The target is a bacterial HTH arsR-type domain-containing protein.

Target sequence: MDKELAIESFAAFAQDSRLAIFRLLVREEPNGLPVGEISRRLGILPSTLSGHLGVLKRARLLKSTRHQREIHYCANLEAMNDLIGFMLEDCCNGQLENCSEMLSLLKSA

Starting minibinder sequence: DDDDDGEISEELFEEIKKDAKKILKSFKKYVEKNGGDKKLKKILQLIESFFEQMAKNKKFAAAYLAVLEVIERYILKS

Predicted starting complex, target first:
């Protein structure tokens, strides 16, 4: 993962509502949720939610799909796997074999 | 210091720490329940290292919690 993309992800998570949105959508994998359901579950006004979803989508932390005229938002797990790899690489002092084991175990689950 | 708008409030940081502790405790119980598997113990060590880094780095704490949520979802779901 590119360092600039990682910094963008960190900034996108660094807000109360955006963090709550992402955590909710992780729990709703693989189907995700439509905007109205996210608004209802978190108590976030739709106009405010639209802005937060945009920031998360621009950082590539969310994906959107269309289901019968509805947009569903899902957590982008590929982006999260890349972020985990970046963070493990930094945490592991560049010893990639430890990071590879972690990623392999997460994928085999 | 005149810090950027991107900083996490003290209230959010404390909440992140509480939630991260809950996830860490759940994962510790899962590792013990599964007979202390060597691979799970290595994952636990890495997660504990993440928690330590989050405590030192308020700026990145939200991202660490988001990562912990993904790990919990895919390990404790199964």
């Amino acid at each position: 993962m590119d360092k600039e993309l990682a910094i963008e992800s960190f900034a996108a998570f660094a807000q109360d509502s955006r963090l709550a949105i992402f955590r909710l959508l992780v729990r709703e994998e693989p189907n995700g949720l439509p905007v109205g359901e996210i608004s209802r579950r978190l108590g976030i006004l739709p106009s405010t939610l639209s802005g937060h979803l945009g920031v998360l989508k621009r950082a590539r932390l969310l994906k959107s799909t269309r289901h019968q005229r509805e947009i569903h938002y899902c957590a982008n797990l590929e982006a999260m796997n890349d972020l985990i790899g970046f963070m493990l690489e930094d945490c592991c002092n560049g010893q990639l074999e430890n990071c590879s084991e972690m990623l392999s175990l997460l994928k085999s689950a | 210091d005149d810090d950027d708008d991107g900083e996490i409030s003290e209230e959010l940081f404390e909440e992140i720490k509480k939630d991260a502790k809950k996830i860490l405790k759940s994962f510790k119980k899962y590792v013990e329940k599964n007979g202390g598997d060597k691979k799970l113990k290595k994952i636990l060590q890495l997660i504990e290292s993440f928690f330590e880094q989050m405590a030192k780095n308020k700026k990145f704490a939200a991202a660490y919690l988001a990562v912990l949520e993904v790990i919990e979802r895919y390990i404790l779901k199964s």

All structures and binding outcomes described here are computational estimates, and none has been measured.

## Mutant 1: A63E

Ala63, in the binder's third helix, rests against the target's Phe10 and Phe13. When A63E is applied, contact with the target should weaken drastically, so the starting design remains the running best. No reliable bound structure emerges. The likely cause is that a larger, charged side chain cannot fit against two aromatic rings and stay hydrated.

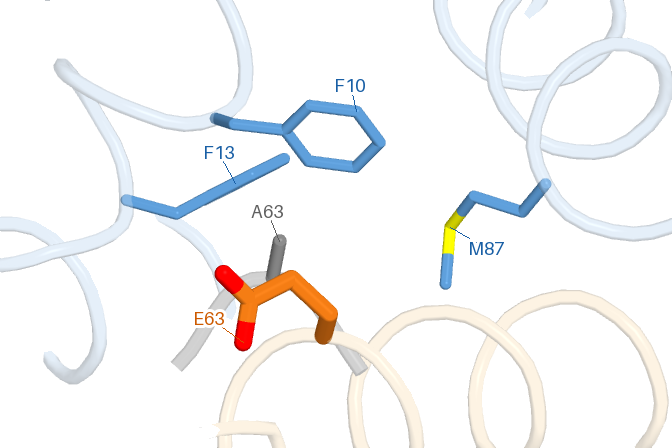
A63E beside the target's Phe10, Phe13 and Met87, with the old side chain gray, the new one orange and target residues blue. The close-ups each come from a single predicted structure, whose polar contacts are dashed; only those that persist from model to model count as bonds in the text.

## Mutant 2: L12F/V70G

Leu12, in the binder's first helix, touches the target's Gln15 and Asp16. Val70, in the third, nestles among the target's Phe22, Val26, Leu77 and Met80. L12F/V70G, applied to this design, is predicted to yield a far looser binder and is discarded. The complex cannot be modelled with confidence. Glycine probably empties a hydrophobic pocket and destabilizes the helix, although the bulkier Phe12 may share the blame.

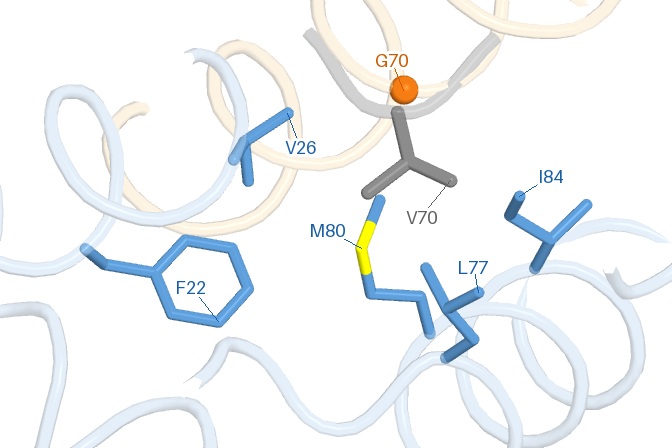
V70G among the target's Phe22, Val26, Leu77, Met80 and Ile84.

## Mutant 3: L12M

Here only the binder's Leu12 changes, beside the target's Gln15 and Asp16. The L12M variant is expected to engage the target more strongly than the starting design, and it becomes the running best.

Met12 keeps the contact with the target's Asp16 and trades Gln15 for Leu19. The binder's Phe50, Lys59 and Phe60 gain the target's Met102, Ala109 and Leu106, respectively, while its Ala62 loses Leu19 and its Ala63 loses Phe13. Flexible, unbranched methionine may let the whole interface settle more comfortably.

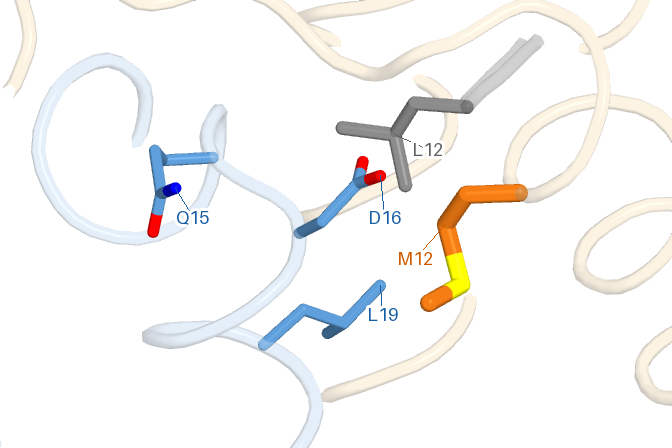
L12M with the target's Gln15, Asp16 and Leu19.

## Mutant 4: D3N/V67A

Consider D3N/V67A. Asp3, in the binder's opening loop, grazes the target's Gln15, and Val67, in the third helix, meets the target's Ile84. Relative to the running best, predicted affinity is neither raised nor lowered, and neither substitution is kept. Asn3 has no lasting partner, but Ala67 still reaches Ile84, which suggests that a methyl group is enough here.

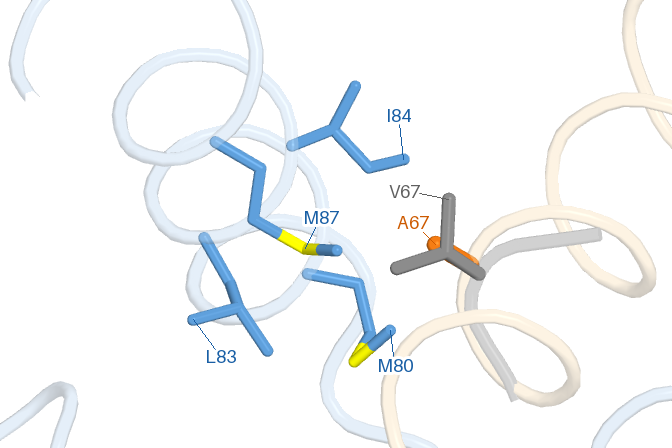
V67A near the target's Met80, Leu83, Ile84 and Met87.

## Mutant 5: S78Q

Ser78 ends the binder chain and has no persistent contact with the target. When S78Q is applied, binding should remain essentially unchanged, and the running best stands. Gln78 finds no partner either. Although some contacts rearrange elsewhere, exchanging polar residues at a free terminus appears to matter little.

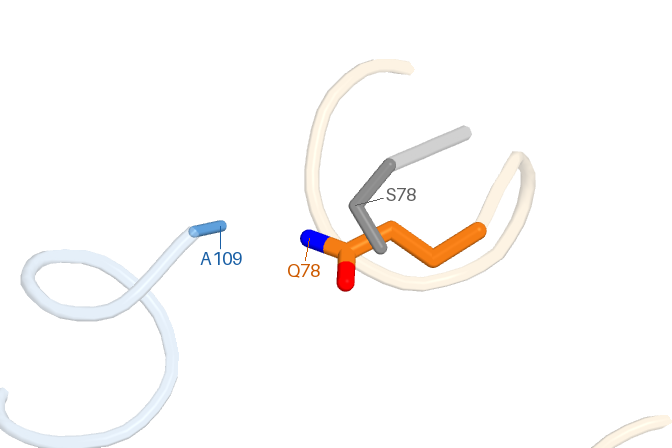
S78Q with the target's Ala109.

## Mutant 6: K59E/A62V

In the binder's third helix, Lys59 touches the target's Ala14 and Ala109 and hydrogen-bonds to the latter's backbone, while Ala62 lies against the target's Phe13. K59E/A62V yields a much looser binder in the calculation and is dropped. No dependable binding mode is found. Glutamate cannot donate lysine's hydrogen bond, and branched valine may crowd Phe13; either or both could explain the loss.

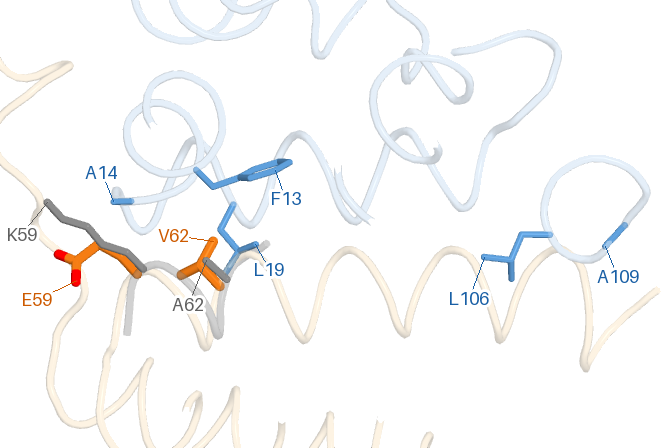
K59E/A62V with the target's Phe13, Ala14, Leu19, Leu106 and Ala109.

## Mutant 7: I16P/R73A

Ile16, in the binder's first helix, contacts the target's Leu19. Arg73, in the third, leans on the target's Val26 and hydrogen-bonds to the backbone of its Glu29. The I16P/R73A variant is predicted to engage the target far less strongly than the running best and is set aside. Its placement on the target is uncertain. Proline probably disrupts the first helix, and alanine lacks arginine's reach, but the two effects cannot be separated.

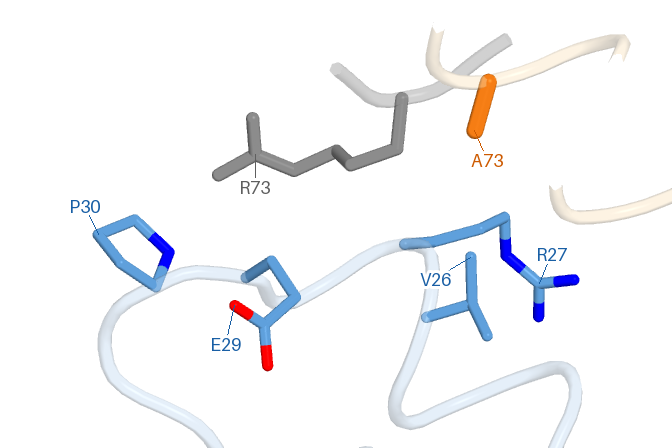
R73A near the target's Val26, Arg27, Glu29 and Pro30.

## Mutant 8: L65V

Consider L65V, which shortens a third-helix binder residue lying along the target's Arg23. Computed affinity stays level with the running best, so leucine remains. Val65 still meets Arg23 and also touches the target's Leu19. A smaller aliphatic side chain apparently covers this surface about as well.

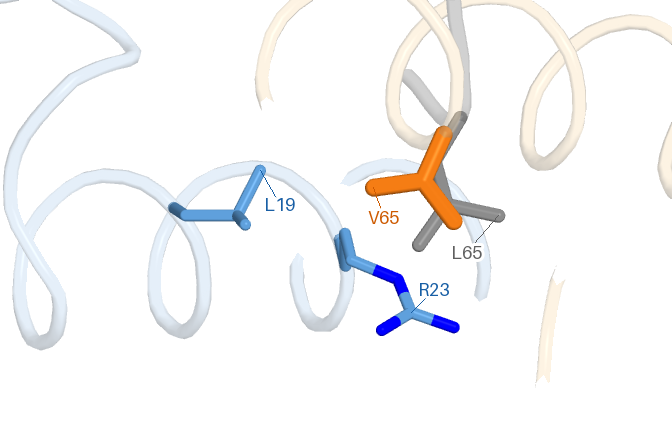
L65V beside the target's Leu19 and Arg23.

## Mutant 9: G6R

Gly6, in the binder's opening loop, only brushes the target's Ala14. When G6R is applied, the strength of binding should hold steady, and the substitution is not adopted. The binder shifts and exchanges some contacts, but Arg6 merely skims the target's Ala14 and Gln15. The long side chain presumably adds little because it finds no firm partner.

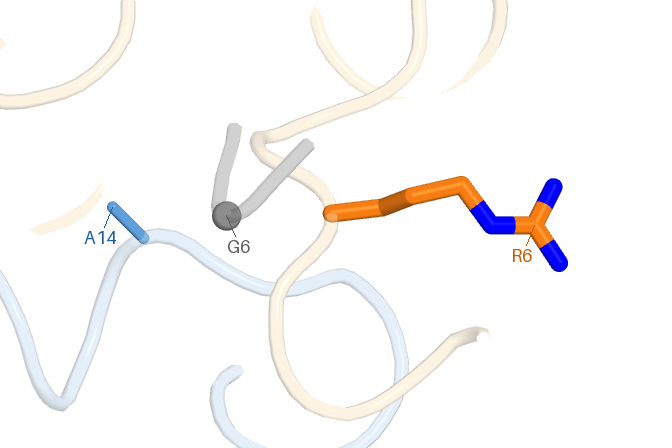
G6R with the target's Ala14.

## Mutant 10: S9H/Q53Y

The binder's loop residue Ser9 hydrogen-bonds to the target's Asp16 through both backbone and side chain. Gln53, in the second helix, touches the target's Leu103. S9H/Q53Y yields a binder predicted to be equivalent to the running best and is not carried forward.

His9 preserves the bonds to Asp16, and Tyr53 stays on Leu103, so each seems to do its predecessor's job. The binder's Met12 loses the target's Leu19, which suggests that this contact alone does not explain methionine's advantage.

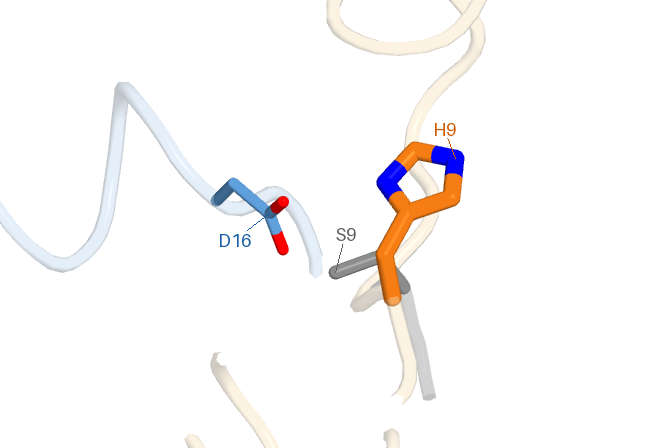
S9H beside the target's Asp16.

## Mutant 11: Q53M

The binder's Gln53, against the target's Leu103, now changes alone. The Q53M variant is expected to engage the target about as strongly as the running best, which is retained. Met53 touches the target's Cys99 as well as Leu103. With glutamine, tyrosine and methionine all accommodated, this position appears permissive, and an added contact need not mean added affinity.

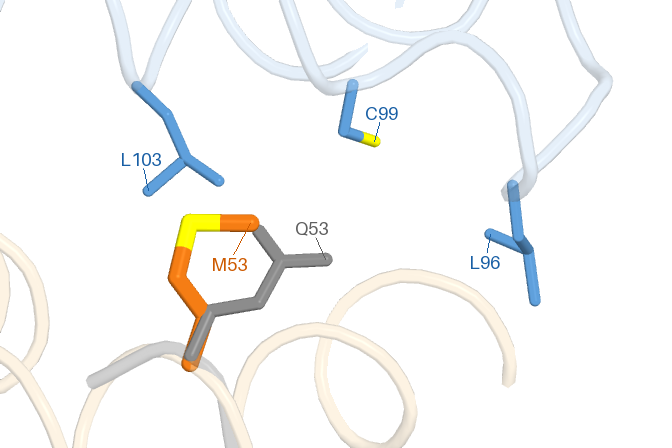
Q53M with the target's Leu96, Cys99 and Leu103.

## Mutant 12: F50I

Consider F50I. Phe50, in the binder's second helix, spreads across the target's Met87, Cys91, Cys99 and Met102. Modelled affinity neither rises nor falls appreciably, and phenylalanine stays. Ile50 retains only Cys91, while the binder's Leu46 picks up the target's Cys92. The ring's broad contacts may contribute less than they appear to, or the neighboring gain may offset their loss.

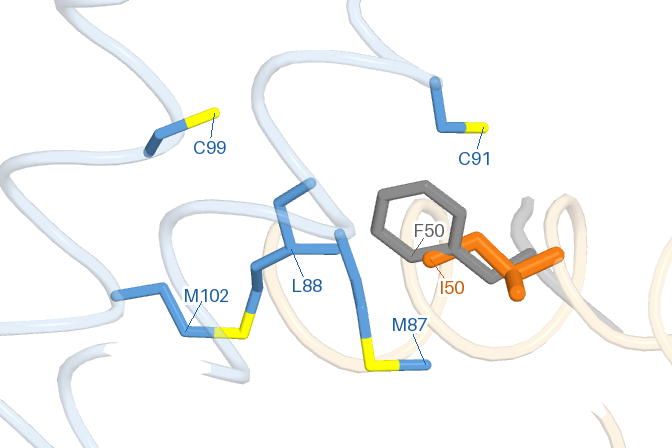
F50I among the target's Met87, Leu88, Cys91, Cys99 and Met102.

## Mutant 13: I8D/Y74H

Ile8, in the binder's opening loop, lies over the target's Ala14 and Gln15. Tyr74, in the third helix, touches the target's Glu29 and Leu77 and hydrogen-bonds to the glutamate. When I8D/Y74H is applied, contact with the target should weaken, so the pair is rejected.

The binder shifts, Asp8 has no stable contact, and neighboring Ser9 loses its hydrogen bonds to the target's Asp16. His74 touches the target's Glu29, Leu77 and Ala109 but lacks tyrosine's hydrogen bond. Replacing a hydrophobic residue with a charged one plausibly releases the loop, though histidine may also contribute.

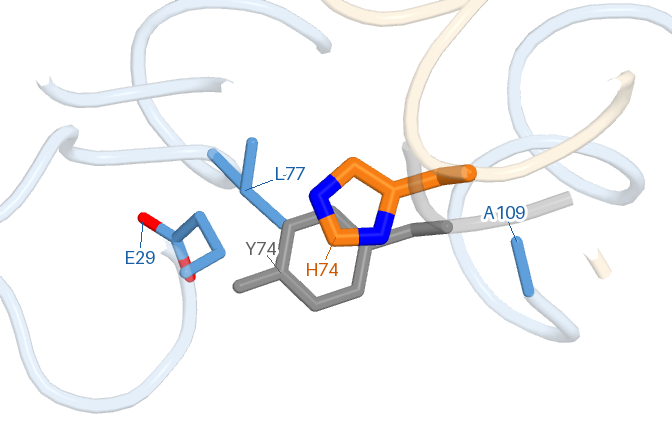
Y74H with the target's Glu29, Leu77 and Ala109.

## Mutant 14: F60M/A62F

In the binder's third helix, Phe60 contacts the target's Met102 and Leu106, and Ala62 faces the target's Phe13. F60M/A62F, applied to the running best, is computed to yield a far looser binder and is discarded.

Met60 moves to the target's Phe10, and Phe62 spans its Phe13, Ala14, Gln15 and Leu19. The binder is displaced: its Ile8 leaves Ala14 and Gln15, and its Ser9 loses the backbone hydrogen bond to the target's Asp16. The new ring may be taking space that the loop needs, although the effect of Met60 cannot be excluded.

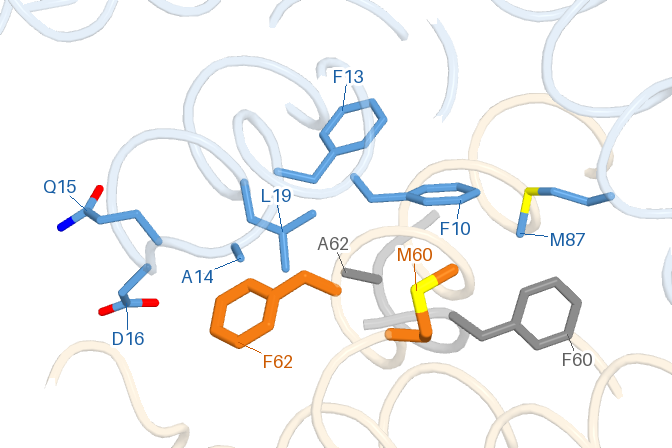
F60M/A62F with target residues including Phe10, Phe13, Ala14, Gln15 and Leu19.

## Mutant 15: L46T/Y74R

Leu46, in the binder's second helix, meets the target's Leu88 and Cys91, while Tyr74 meets the target's Glu29 and Leu77. The L46T/Y74R variant is predicted to bind about as strongly as the running best and is not kept. Thr46 holds on to Leu88, and Arg74 touches the target's Leu77 and Ala109. The hydrogen bond to Glu29 thus looks dispensable, which points tentatively to I8D as the harmful part of mutant 13.

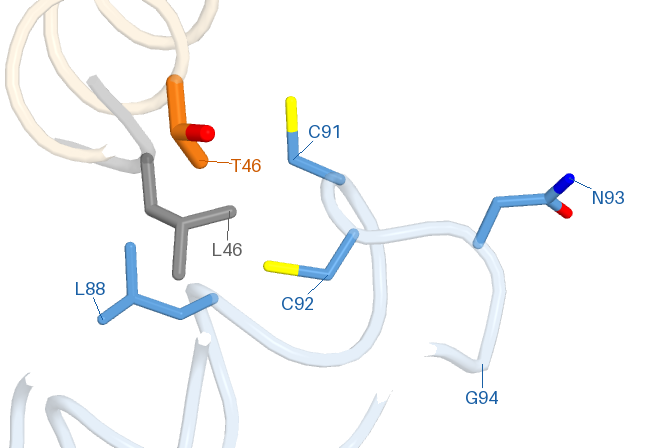
L46T near the target's Leu88, Cys91 and Cys92.

## Mutant 16: F51Y/R73Y

Consider F51Y/R73Y. Phe51, in the binder's second helix, makes no sustained target contact, whereas Arg73 touches the target's Val26 and hydrogen-bonds to the backbone of its Glu29. Predicted affinity is raised, and both substitutions join L12M in the running best.

Tyr73 lies against the target's Val26, Glu29 and Leu77, and the binder's Tyr74 gains a hydrogen bond to the target's Asn81. An aromatic ring may suit this partly hydrophobic patch better than a flexible, charged chain. Tyr51 stays off the interface, but an indirect contribution remains possible because neither substitution is tested alone.

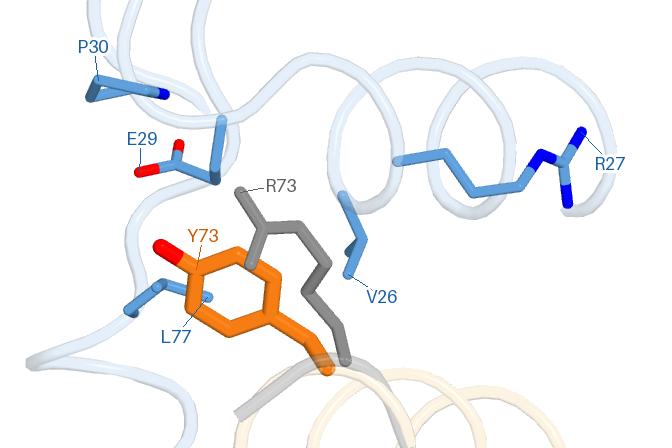
R73Y with the target's Val26, Arg27, Glu29, Pro30 and Leu77.

## Mutant 17: D1M

Asp1 begins the binder and has no regular partner on the target. When D1M is applied, contact with the target should persist unchanged, and the running best stands. Met1 is likewise unengaged, probably because the tip of the chain is mobile and exposed to solvent.

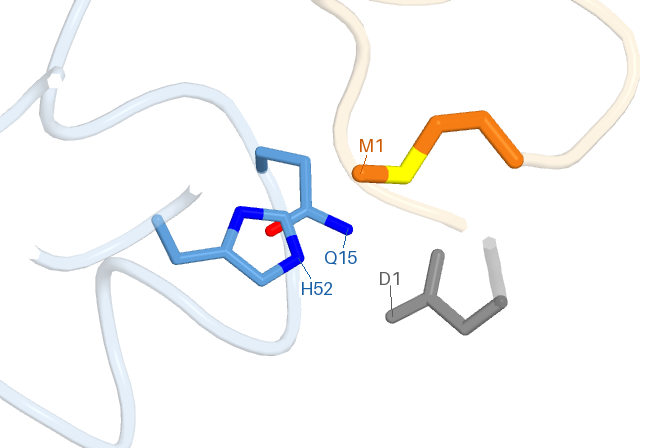
D1M with the target's Gln15 and His52, the old binder superimposed on the new pose.

## Mutant 18: D5A/A63D

The binder's loop residue Asp5 forms a salt bridge with the target's Arg18, and Ala63 sits against the target's Phe10. D5A/A63D is expected to yield a much looser binder and is dropped. No trustworthy complex is obtained. Losing the salt bridge may hurt, but the resemblance to A63E suggests that a carboxylate is again poorly tolerated beside the aromatic patch.

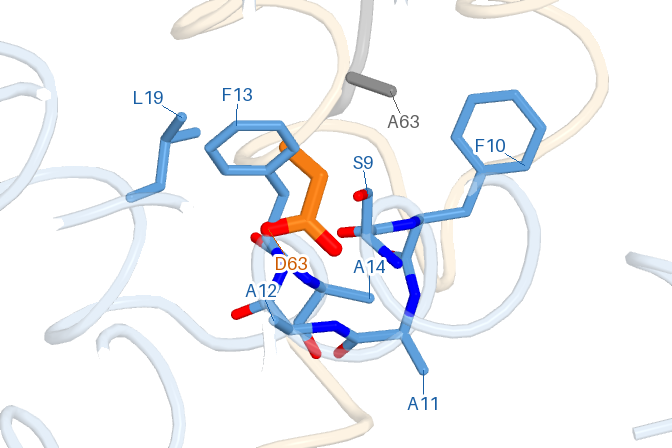
A63D, superimposed on the earlier design's pose, near target residues including Phe10, Phe13 and Ala14.

## Mutant 19: E7H/V67A

Glu7, in the binder's loop, makes only glancing contact with the target's Ala14 and Asp16, while Val67 rests on the target's Ile84. The E7H/V67A variant is predicted to engage the target as strongly as the running best and is not adopted. His7 forms a hydrogen bond between its own backbone and that of Ala14, with no evident net benefit. Ala67 keeps Ile84, as in mutant 4, again implying that a small side chain suffices.

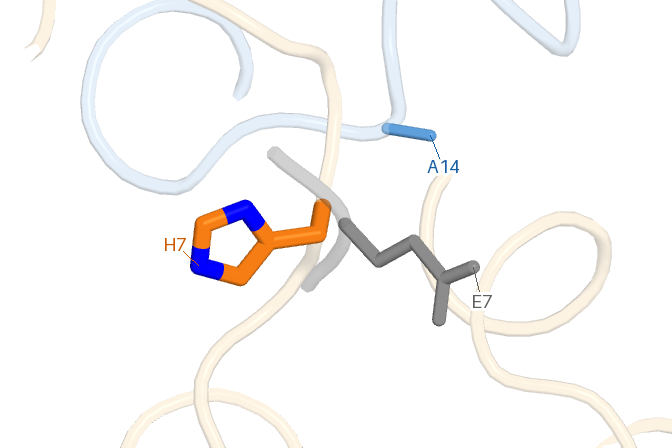
E7H beside the target's Ala14.

## The best design and what the target favors

The best design is mutant 16, which carries L12M/F51Y/R73Y. It is predicted to bind far better than the starting design, and its interface is modelled with confidence.

Final sequence: DDDDDGEISEEMFEEIKKDAKKILKSFKKYVEKNGGDKKLKKILQLIESFYEQMAKNKKFAAAYLAVLEVIEYYILKS

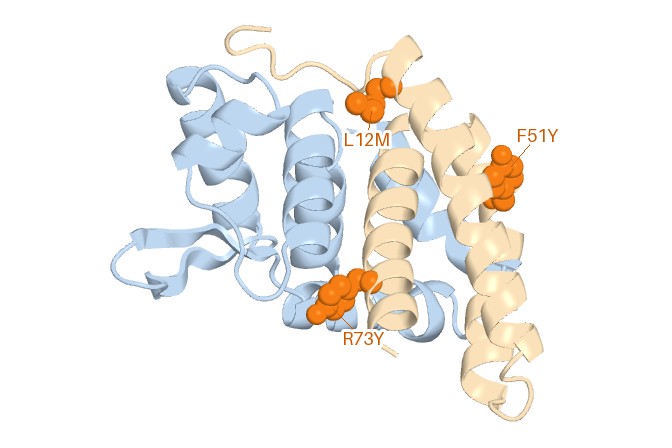
The final complex, with the target pale blue, the binder pale orange and the side chains of L12M/F51Y/R73Y as orange spheres.

The predictions favor a binder whose third helix fits closely against the target's hydrophobic surface. Small residues, Ala62, Ala63 and Ala66, face the target's Phe10, Phe13 and Phe22, while aliphatic Val70 fills the pocket formed by the target's Phe22, Val26, Leu77 and Met80. Flexible methionine is favored at binder position 12, and tyrosine at 73, at least together with Tyr51.

Around this core, the favored model pairs the binder's acidic Asp5, Asp19 and Glu69 with the target's Arg18, Arg23 and Arg27, although no mutant isolates these salt bridges. The binder's loop appears to be held by a hydrophobic residue at position 8 and a hydrogen-bonding one at 9. Binder positions 46, 50, 53, 65 and 67 and both termini tolerate the substitutions tried.

Above all, the predictions disfavor negative charge at binder position 63. On the less certain evidence of paired substitutions, they also argue against bulk at 62, glycine at 70, proline at 16, and acidic residues at 8 or 59.